The surface that this antibody Fv covered on its target, a BolA-like protein from Basidiomycota, had two parts: a helical face mixing greasy and charged side chains, and a neighboring sheet with a hydrophobic patch and a strand available for backbone hydrogen bonds. Every structure and binding effect described here was computed, not measured.

Target sequence: MAIDTTQLEAAIRNAIPVAHLEIEDQSSGCGESYAIILVSPAFEGKNTLARHRMVNEMLKNEIAQMHAFSQVCLYLP

Starting design: VH: QVQLVQSGAEVKKPGSSVKVSCKASGYTFRISYIHWVRQAPGQGLEWMGEIVTFYGNTDYNQRFKGRVTITADESTSTAYMELSSLRSEDTAVYYCARVEYTAYGYFQIWGQGTLVTVSS VL: DIVMTQTPLSLSVTPGQPASISCRSSQSLEEYYGVYFLHWYLQKPGQSPQLLIYETSNLDSGVPDRFSGSGSGTDFTLKISRVEAEDVGVYYCMQERGYPLTFGQGTKLEIK

Modelled complex:
């Protein structure tokens, strides 16, 4: 099952405050593979792995609709 | 084929600086973390810091007290580690490693290492 | 800093025999219920380090299943069920629970 960029963006914005978000479809528009860059104040005080685990949990249903998902998740003051 | 290729070995005098490069080829540099790890001769591994290649955001091991600076140039897919005020104790092999965090695991690749020798 | 302590620092093992390496952290490596941010690396002679096991028990791609990892809290173990010649090198545990990231001192595995 594939997910489009609009659905993915909506899921992210509904789950977490977004200071900056980029979504890259790495499957030529087929919705099978995504990479994201996500900046959120909710990441304050968390290290890299903790931020990634947080994102994986909050997006678990969306990730289940993909073949591949990778991320860079940051707190920037 | 994914590779990280580091710059060549260097011999430096105490008090000088060294800048080691780490060039990525074979896939996207932008959405990744680059770590720097060093290993003194006959000793273990020591983490120096990391950079997020897209934003240039860094986290450093404070034991280096501001002597380390990590940068990245997206246009050339190259990360750099500069270590200043060199001491003989900084003699080590310096490694870069690219880490990509995925939903179900990690993808890591390491550079070949760069020997930096600090001698008077 | 989170201090990582490995035991033993050196192992000499007859081929085909098991090996076990312990790693203890100065504080818990748990971040999310039951997930421990402890990884294992192998550095073979003359090579760069390579990831073996991530998050305590997950084998990296291509790692033989004779390797396994276990542990919780502050106590972690790497096991090799049957040591082979290509397993020689130095094994490091590493924690990613907090900055700075820190490694154990290493355990040198040799064939006797």

Numbering runs sequentially along each chain. Binder residues carry a VH or VL label, and unlabeled residues belong to the target.

At the start, the third VH loop paired its backbone with Phe69 and Gln71, while VH Tyr33 and VH Tyr101 lay against Thr48 and His52. The second VH loop covered the sheet around Ile37 and Leu74, and VL covered much of the stretch from Asn47 to Met54. A script chose the replacements, and each candidate was built on and compared with the working design, the best one so far.

The first candidate was VH Y33D + VH A103H + VL E55A. VH Tyr33 had hydrogen-bonded to His52 and the Cys73 backbone, VH Ala103 had nestled against Ile63 and Phe69, and VL Glu55 had formed a salt bridge with Arg53. Computed binding went down sharply. No reliable bound structure emerged, so the lost ring, the added bulk and the missing charge all remained suspects.

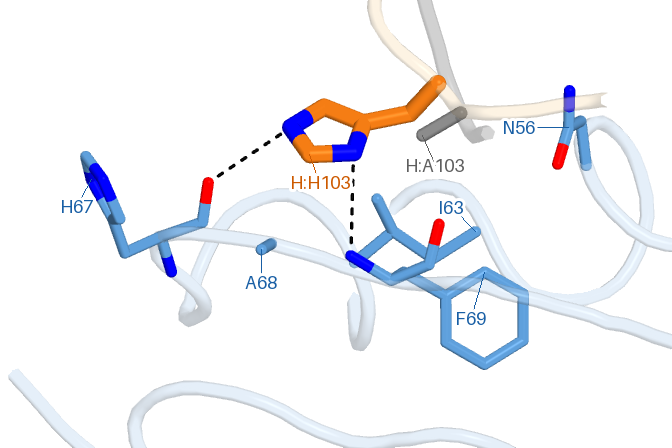
VH A103H near Asn56, Ile63 and Phe69, with the old side chain gray, the new one orange and target residues blue. Dashes in these pictures mark polar contacts in a single prediction; the description keeps to bonds found in a majority of the models.

VH A103G + VL F37Y changed the same alanine, along with a ring that rested on Leu49, Ala50 and Arg53. Computed binding held level, and the starting design stayed. Glycine kept the backbone bond to Phe69 but gave up the side-chain contacts, while tyrosine still reached Leu49 and Arg53.

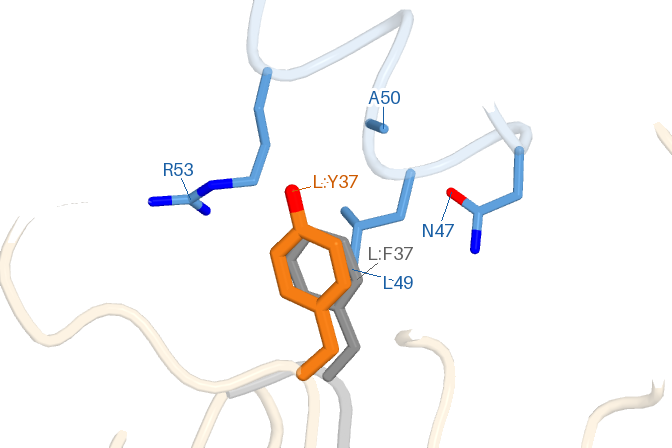
VL F37Y beside Leu49, Ala50 and Arg53.

Next came VH Y106K + VL Y32W + VL G98S. VH Tyr106 had leaned on Leu49, VL Tyr32 had touched Arg53 and Met54 and bonded to the Ala50 backbone, and VL Gly98 had grazed Asn47. The calculation had no real preference, and nothing was kept. None of the new residues made firm contact, suggesting that the lost interactions were dispensable.

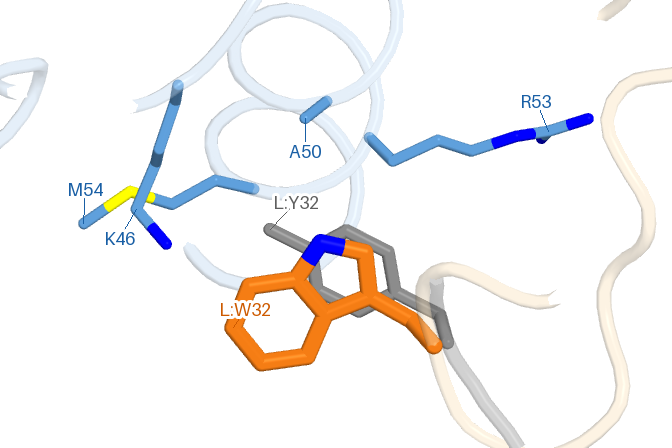
VL Y32W with Ala50, Arg53 and Met54.

In VL E55D + VL E96I, the first glutamate had paired with Arg53, and the second had touched Leu49 while its backbone bonded to Asn47. The candidate performed about equally in silico and was set aside. The shorter aspartate lost the salt bridge and isoleucine only brushed Leu49, so neither glutamate seemed essential here.

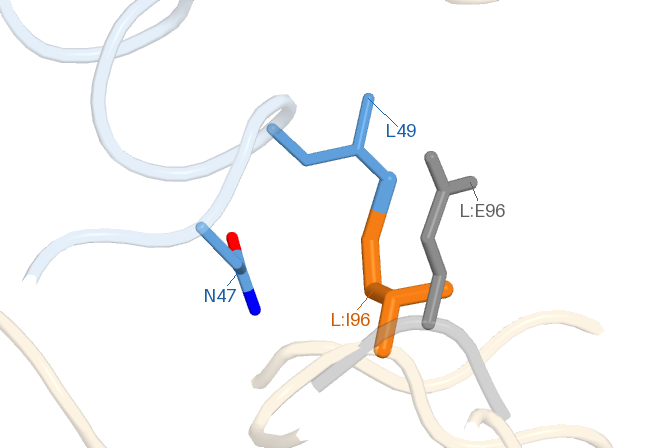
VL E96I next to Asn47 and Leu49.

VH N57T altered a second-loop residue in glancing contact with Leu74 and Leu76. Predicted binding was essentially unchanged, and asparagine stayed. Threonine sat just as loosely, probably too peripheral to matter.

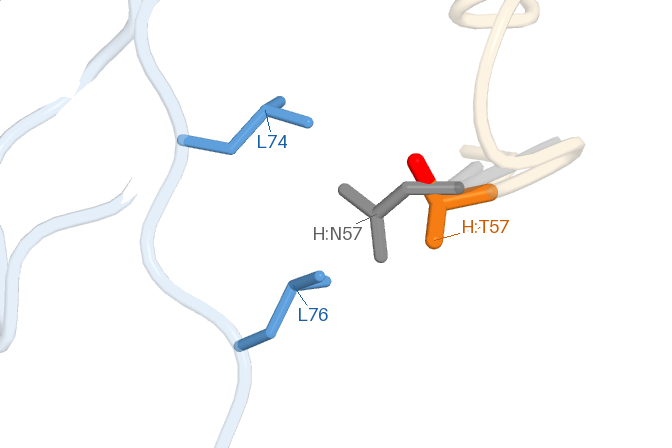
VH N57T near Leu74 and Leu76.

VH T102I + VH A103G + VL E31W involved both chains. VH Thr102 had skimmed Asn56, Phe69 and Ser70, VH Ala103 had met Ile63 and Phe69, and VL Glu31 had touched Ala50. This candidate was expected to be a stronger binder and became the working design.

Tryptophan spread across Ala50, Arg53 and Met54, a surface suited to a broad ring. Glycine kept its bond to Phe69 and added one to Asn56, VH Tyr104 gained hydrogen bonds with Arg53 and Asn56, and isoleucine made little contact. Since glycine had brought no gain in an earlier pairing, tryptophan was a plausible contributor, though no replacement was isolated.

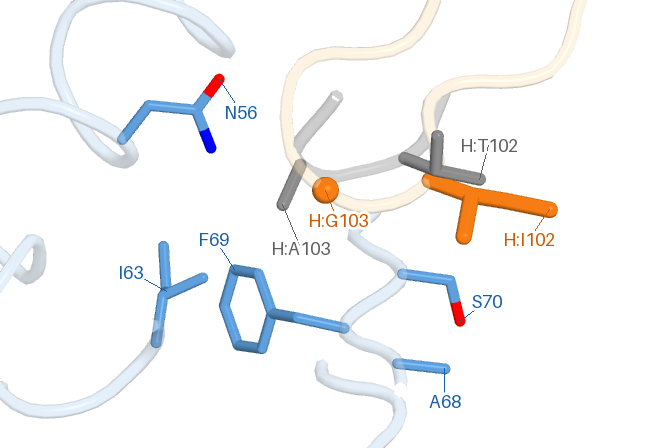
VH T102I + VH A103G among Asn56, Ile63, Phe69 and Ser70.

VH Y106P + VL W31L + VL R97K replaced the tyrosine on Leu49, the new tryptophan on the helix, and an arginine at the fringe of Asn47. It underperformed in silico and was dropped. The binder shifted: proline made no lasting contact, leucine reached only Arg53, and lysine sat near that same positive residue. Reduced coverage and charge repulsion may both have hurt.

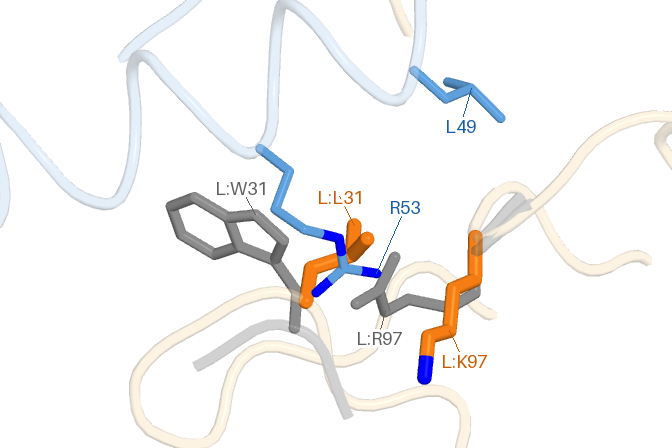
VL W31L + VL R97K near Leu49 and Arg53, with the old binder laid onto the new pose.

VL Y99F removed the hydroxyl from a tyrosine that lay against Asn47 and hydrogen-bonded to Thr48. Computed binding hardly moved, and tyrosine was retained. Phenylalanine preserved the Asn47 contact without the hydrogen bonds, which apparently added little. Such bonds often only repay the cost of displacing water.

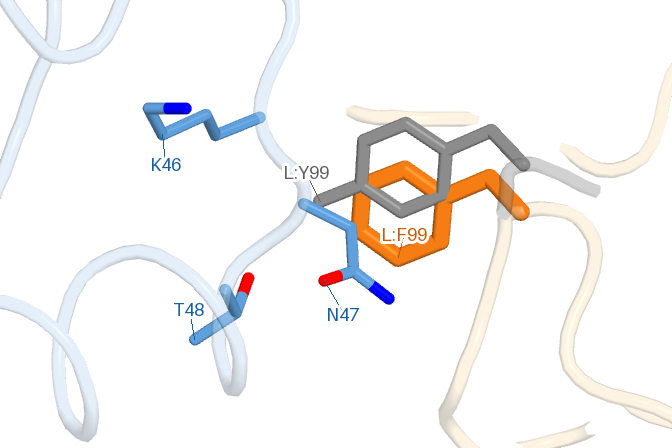
VL Y99F beside Lys46, Asn47 and Thr48.

Another candidate combined VH Y33W + VL W31D + VL E96Q. The tyrosine had bonded to His52 and Cys73, the tryptophan had covered Ala50, Arg53 and Met54, and the glutamate had met Asn47 and Leu49. The calculation disfavored it, leaving the working design in place. VH Trp33 kept the ring contacts but not the hydrogen bonds, VL Asp31 scarcely reached Arg53, and VL Gln96 lost the backbone bond to Asn47. Any of these could have contributed.

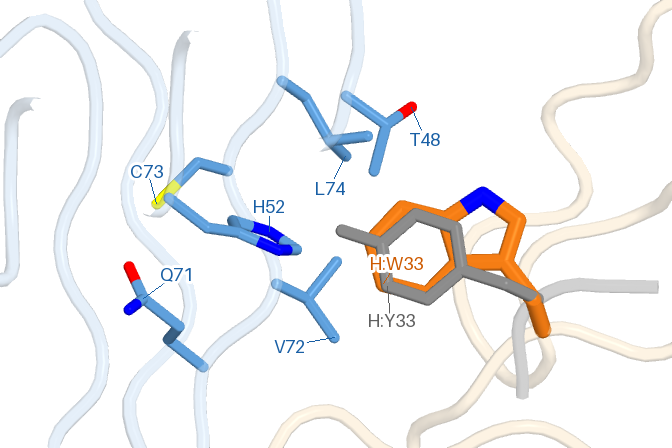
VH Y33W with Thr48, His52, Val72 and Cys73.

VL W31D + VL E96V changed the same helix-covering tryptophan and the glutamate at Asn47 and Leu49, leaving VH intact. Computed binding went down, and the pair was discarded. Both new residues made only faint contact, the binder moved, and VH Tyr101 came away from Thr48, Leu49 and His52. Each candidate lacking the newly gained VL Trp31 had now lost ground, suggesting that its ring helped seat the binder.

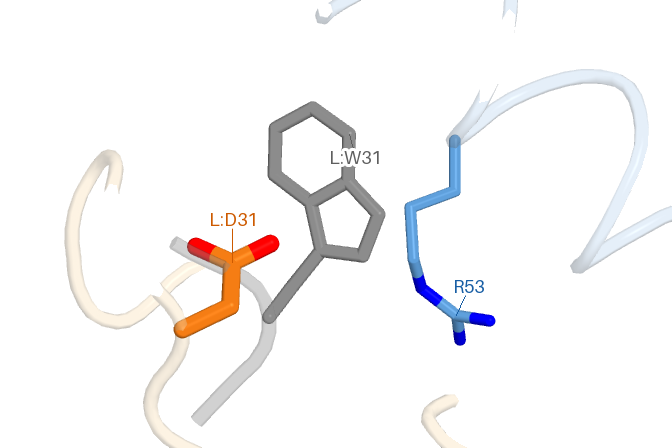
VL W31D near Arg53, with the old binder superimposed on the new pose.

VH V52I enlarged a second-loop side chain resting on Leu74. The calculation was indifferent, so valine stayed. Isoleucine touched the same leucine, and its extra carbon apparently found nothing more to grip.

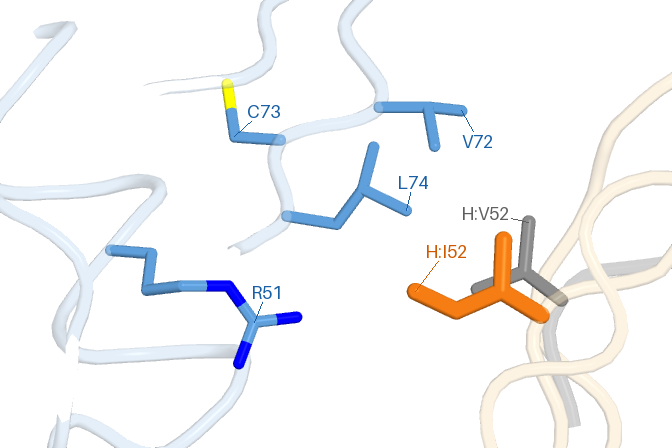
VH V52I near Arg51, Val72 and Leu74.

In VH Y55M + VL H39Y, the tyrosine had hydrogen-bonded to Glu22 and lain on Ile37 and Leu74, while the histidine had just reached Leu49. The result was expected to be a weaker binder and was not adopted. Methionine held only Leu74, and VL Tyr39 found no stable partner. VH Tyr106 also lost Leu49, and VH Tyr104 and VL Phe37 lost contacts with Arg53, so the cost may have arisen on the helix as well as the sheet.

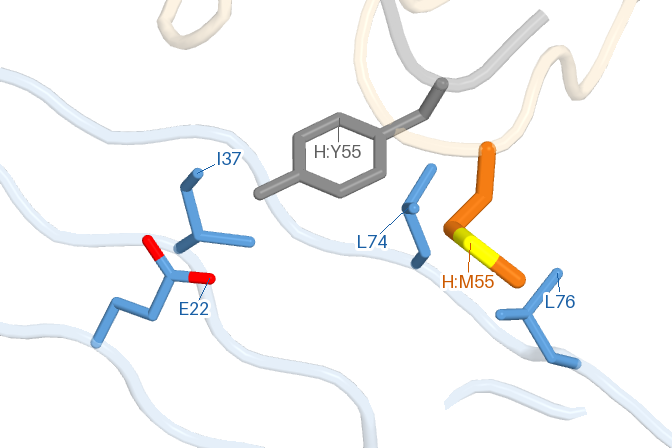
VH Y55M with Glu22, Ile37, Leu74 and Leu76.

VH Y55R + VL Y32W revisited that sheet-facing tyrosine, together with one that by now only grazed Glu57. It outperformed the working design in silico and took its place. The new residues did not explain why: arginine lightly brushed His20, Val39 and Leu74, and tryptophan had no persistent contact. The benefit may have been indirect, since VH Arg30 regained a salt bridge with Glu22 and reached Ile37, while VH Phe54 settled against His20.

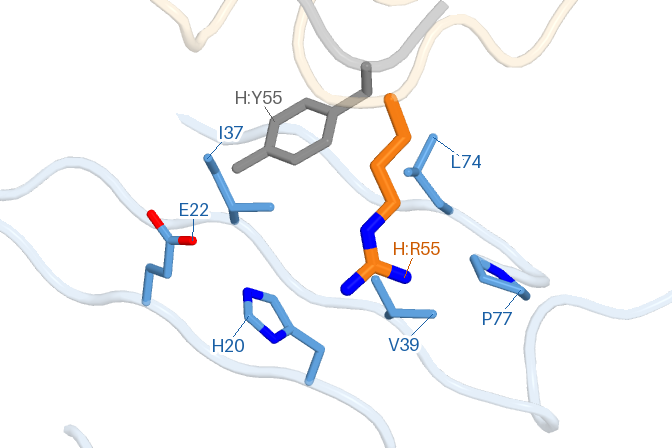
VH Y55R among His20, Glu22, Val39 and Leu74.

Then came VH Y101F + VH Y106I + VL V35Y. VH Tyr101 had sat against Thr48, Leu49 and His52, VH Tyr106 had touched Leu49, and VL Val35 had lacked a regular partner. Computed binding went up, and all three replacements were carried forward.

Phenylalanine preserved the ring contacts and the backbone bond to Gln71, while isoleucine only skimmed Leu49 and Arg53. VL Tyr35 lay against Arg53 and Glu57 and hydrogen-bonded to the latter. A longer side chain reaching the helix was an appealing explanation, although it was not tested alone.

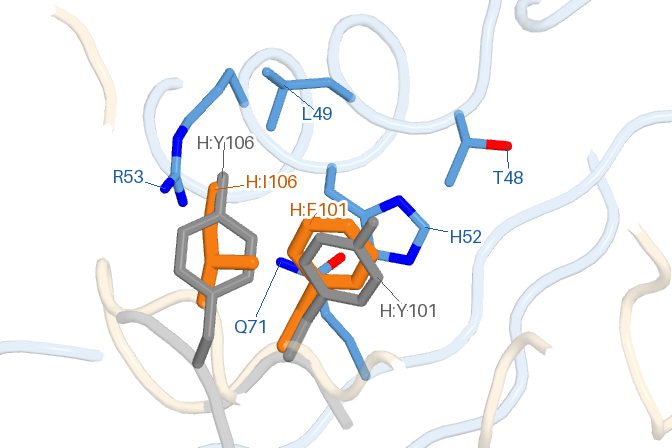
VH Y101F + VH Y106I beside Thr48, Leu49, His52, Arg53 and Gln71.

VH R30K + VH Y33L + VL E96M exchanged the arginine at Glu22 and Ile37, the tyrosine bridging helix and strand at His52 and Cys73, and the glutamate at Asn47 and Leu49. It was strongly disfavored by the calculation and dropped. Methionine reproduced the old contacts, but lysine disengaged and leucine retained only Thr48. Losing the tyrosine's ring and hydroxyl was a likely cause, possibly compounded by the broken salt bridge.

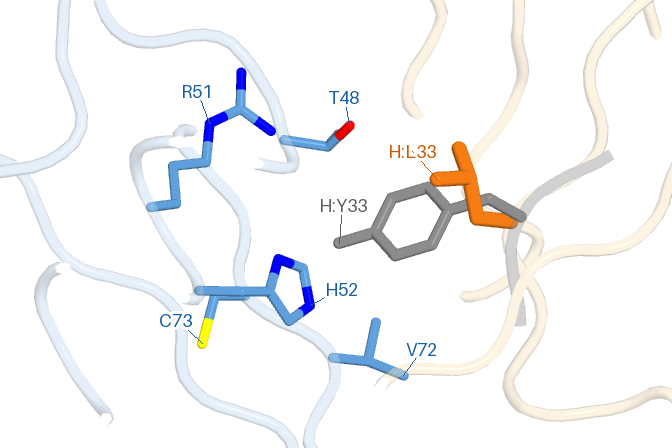
VH Y33L with Thr48, His52, Val72 and Cys73.

VH R30I + VH F101Q + VL H39W changed that arginine at Glu22 again, plus the ring on Thr48, Leu49 and His52 and the histidine bordering Leu49. This candidate was expected to be a far weaker binder and was rejected. Its placement was too uncertain to read contacts from. A polar glutamine in a central aromatic site, or crowding by tryptophan, might have been responsible.

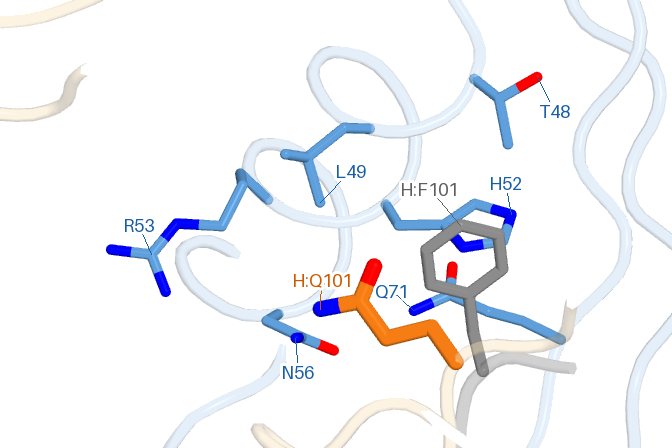
VH F101Q near Thr48, Leu49, His52 and Gln71.

In VH I31V + VH Y104D + VL E96V, the isoleucine had touched Ile37, the tyrosine had engaged Arg53 and Asn56, and the glutamate had met Asn47 and Leu49. Computed binding went down steeply, and the working design stood. Aspartate bonded to His52 and formed a salt bridge with Arg53, the VL Val96 backbone also bonded to Arg53, and VH Val31 touched Ile37 and Val72. But the binder had shifted, and VH Phe101 left Thr48 and Leu49. The new polar contacts apparently could not make up for the disturbed center.

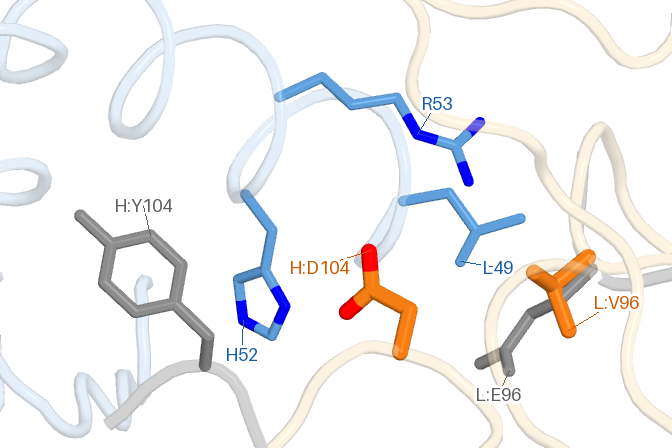
VH Y104D + VL E96V near Leu49, His52 and Arg53, with the old binder overlaid on the new pose.

VH I31V alone trimmed the first-loop isoleucine lying on Ile37. It was favored by the calculation and became the working design. Valine contacted both Ile37 and Val72, perhaps fitting the sheet more snugly, even though VH Arg30 lost Glu22 and Ile37. This pointed to the other replacements as the source of the preceding candidate's decline.

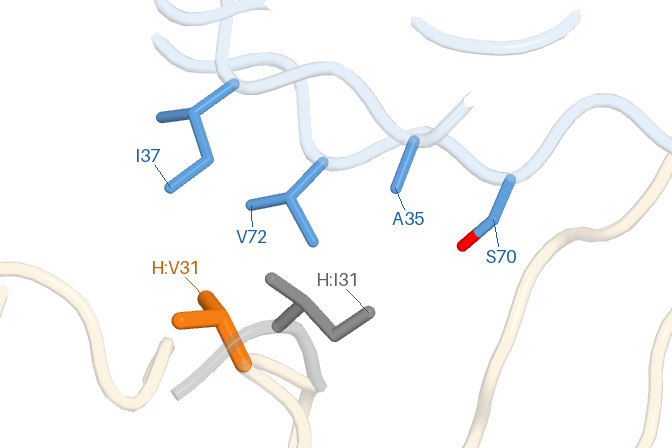
VH I31V among Ala35, Ile37, Ser70 and Val72.

That candidate was the best overall and was expected to be a far stronger binder than the start, with a confidently predicted interface. It carried I31V + Y55R + Y101F + T102I + A103G + Y106I in VH and E31W + Y32W + V35Y in VL.

Final design: VH: QVQLVQSGAEVKKPGSSVKVSCKASGYTFRVSYIHWVRQAPGQGLEWMGEIVTFRGNTDYNQRFKGRVTITADESTSTAYMELSSLRSEDTAVYYCARVEFIGYGIFQIWGQGTLVTVSS VL: DIVMTQTPLSLSVTPGQPASISCRSSQSLEWWYGYYFLHWYLQKPGQSPQLLIYETSNLDSGVPDRFSGSGSGTDFTLKISRVEAEDVGVYYCMQERGYPLTFGQGTKLEIK

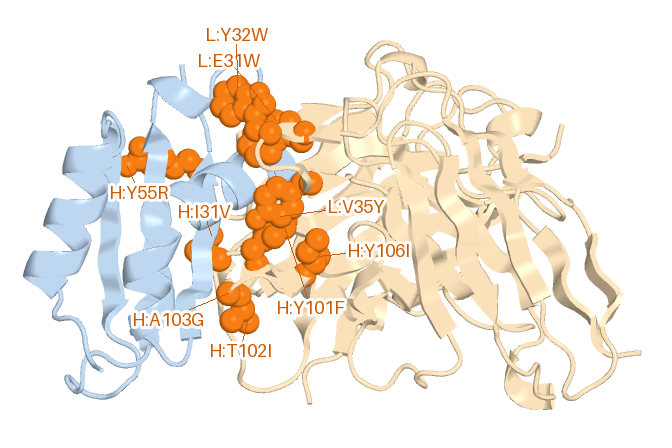
The final complex, with the target pale blue, the binder pale orange and side chains that differ from the start as orange spheres.

Against this target, the predictions favored an aromatic center: tyrosine at VH 33, reaching from Thr48 and His52 to Val72 and Cys73, and phenylalanine or tyrosine at VH 101, over Thr48, Leu49 and His52. Backbone bonds from VH 101 and a small residue at VH 103 held Gln71 and Phe69, with VH Tyr104 alongside Asn56. On the helix around Arg53, the favored designs added broad rings, tryptophan at VL 31 and tyrosine at VL 35. On the sheet, compact valine at VH 31 gave the only gain traced to a single replacement.

Conservative changes at VH 52, VH 57 and VL 99 made little predicted difference. The disfavored candidates included those that replaced VH Tyr33, shrank VL Trp31, enlarged VL His39, or put glutamine at VH 101 or aspartate at VH 104, although each of these came with other replacements. Overall, the predictions favored keeping the central rings and backbone pairing seated while covering more of the helix, and depended less on any one salt bridge.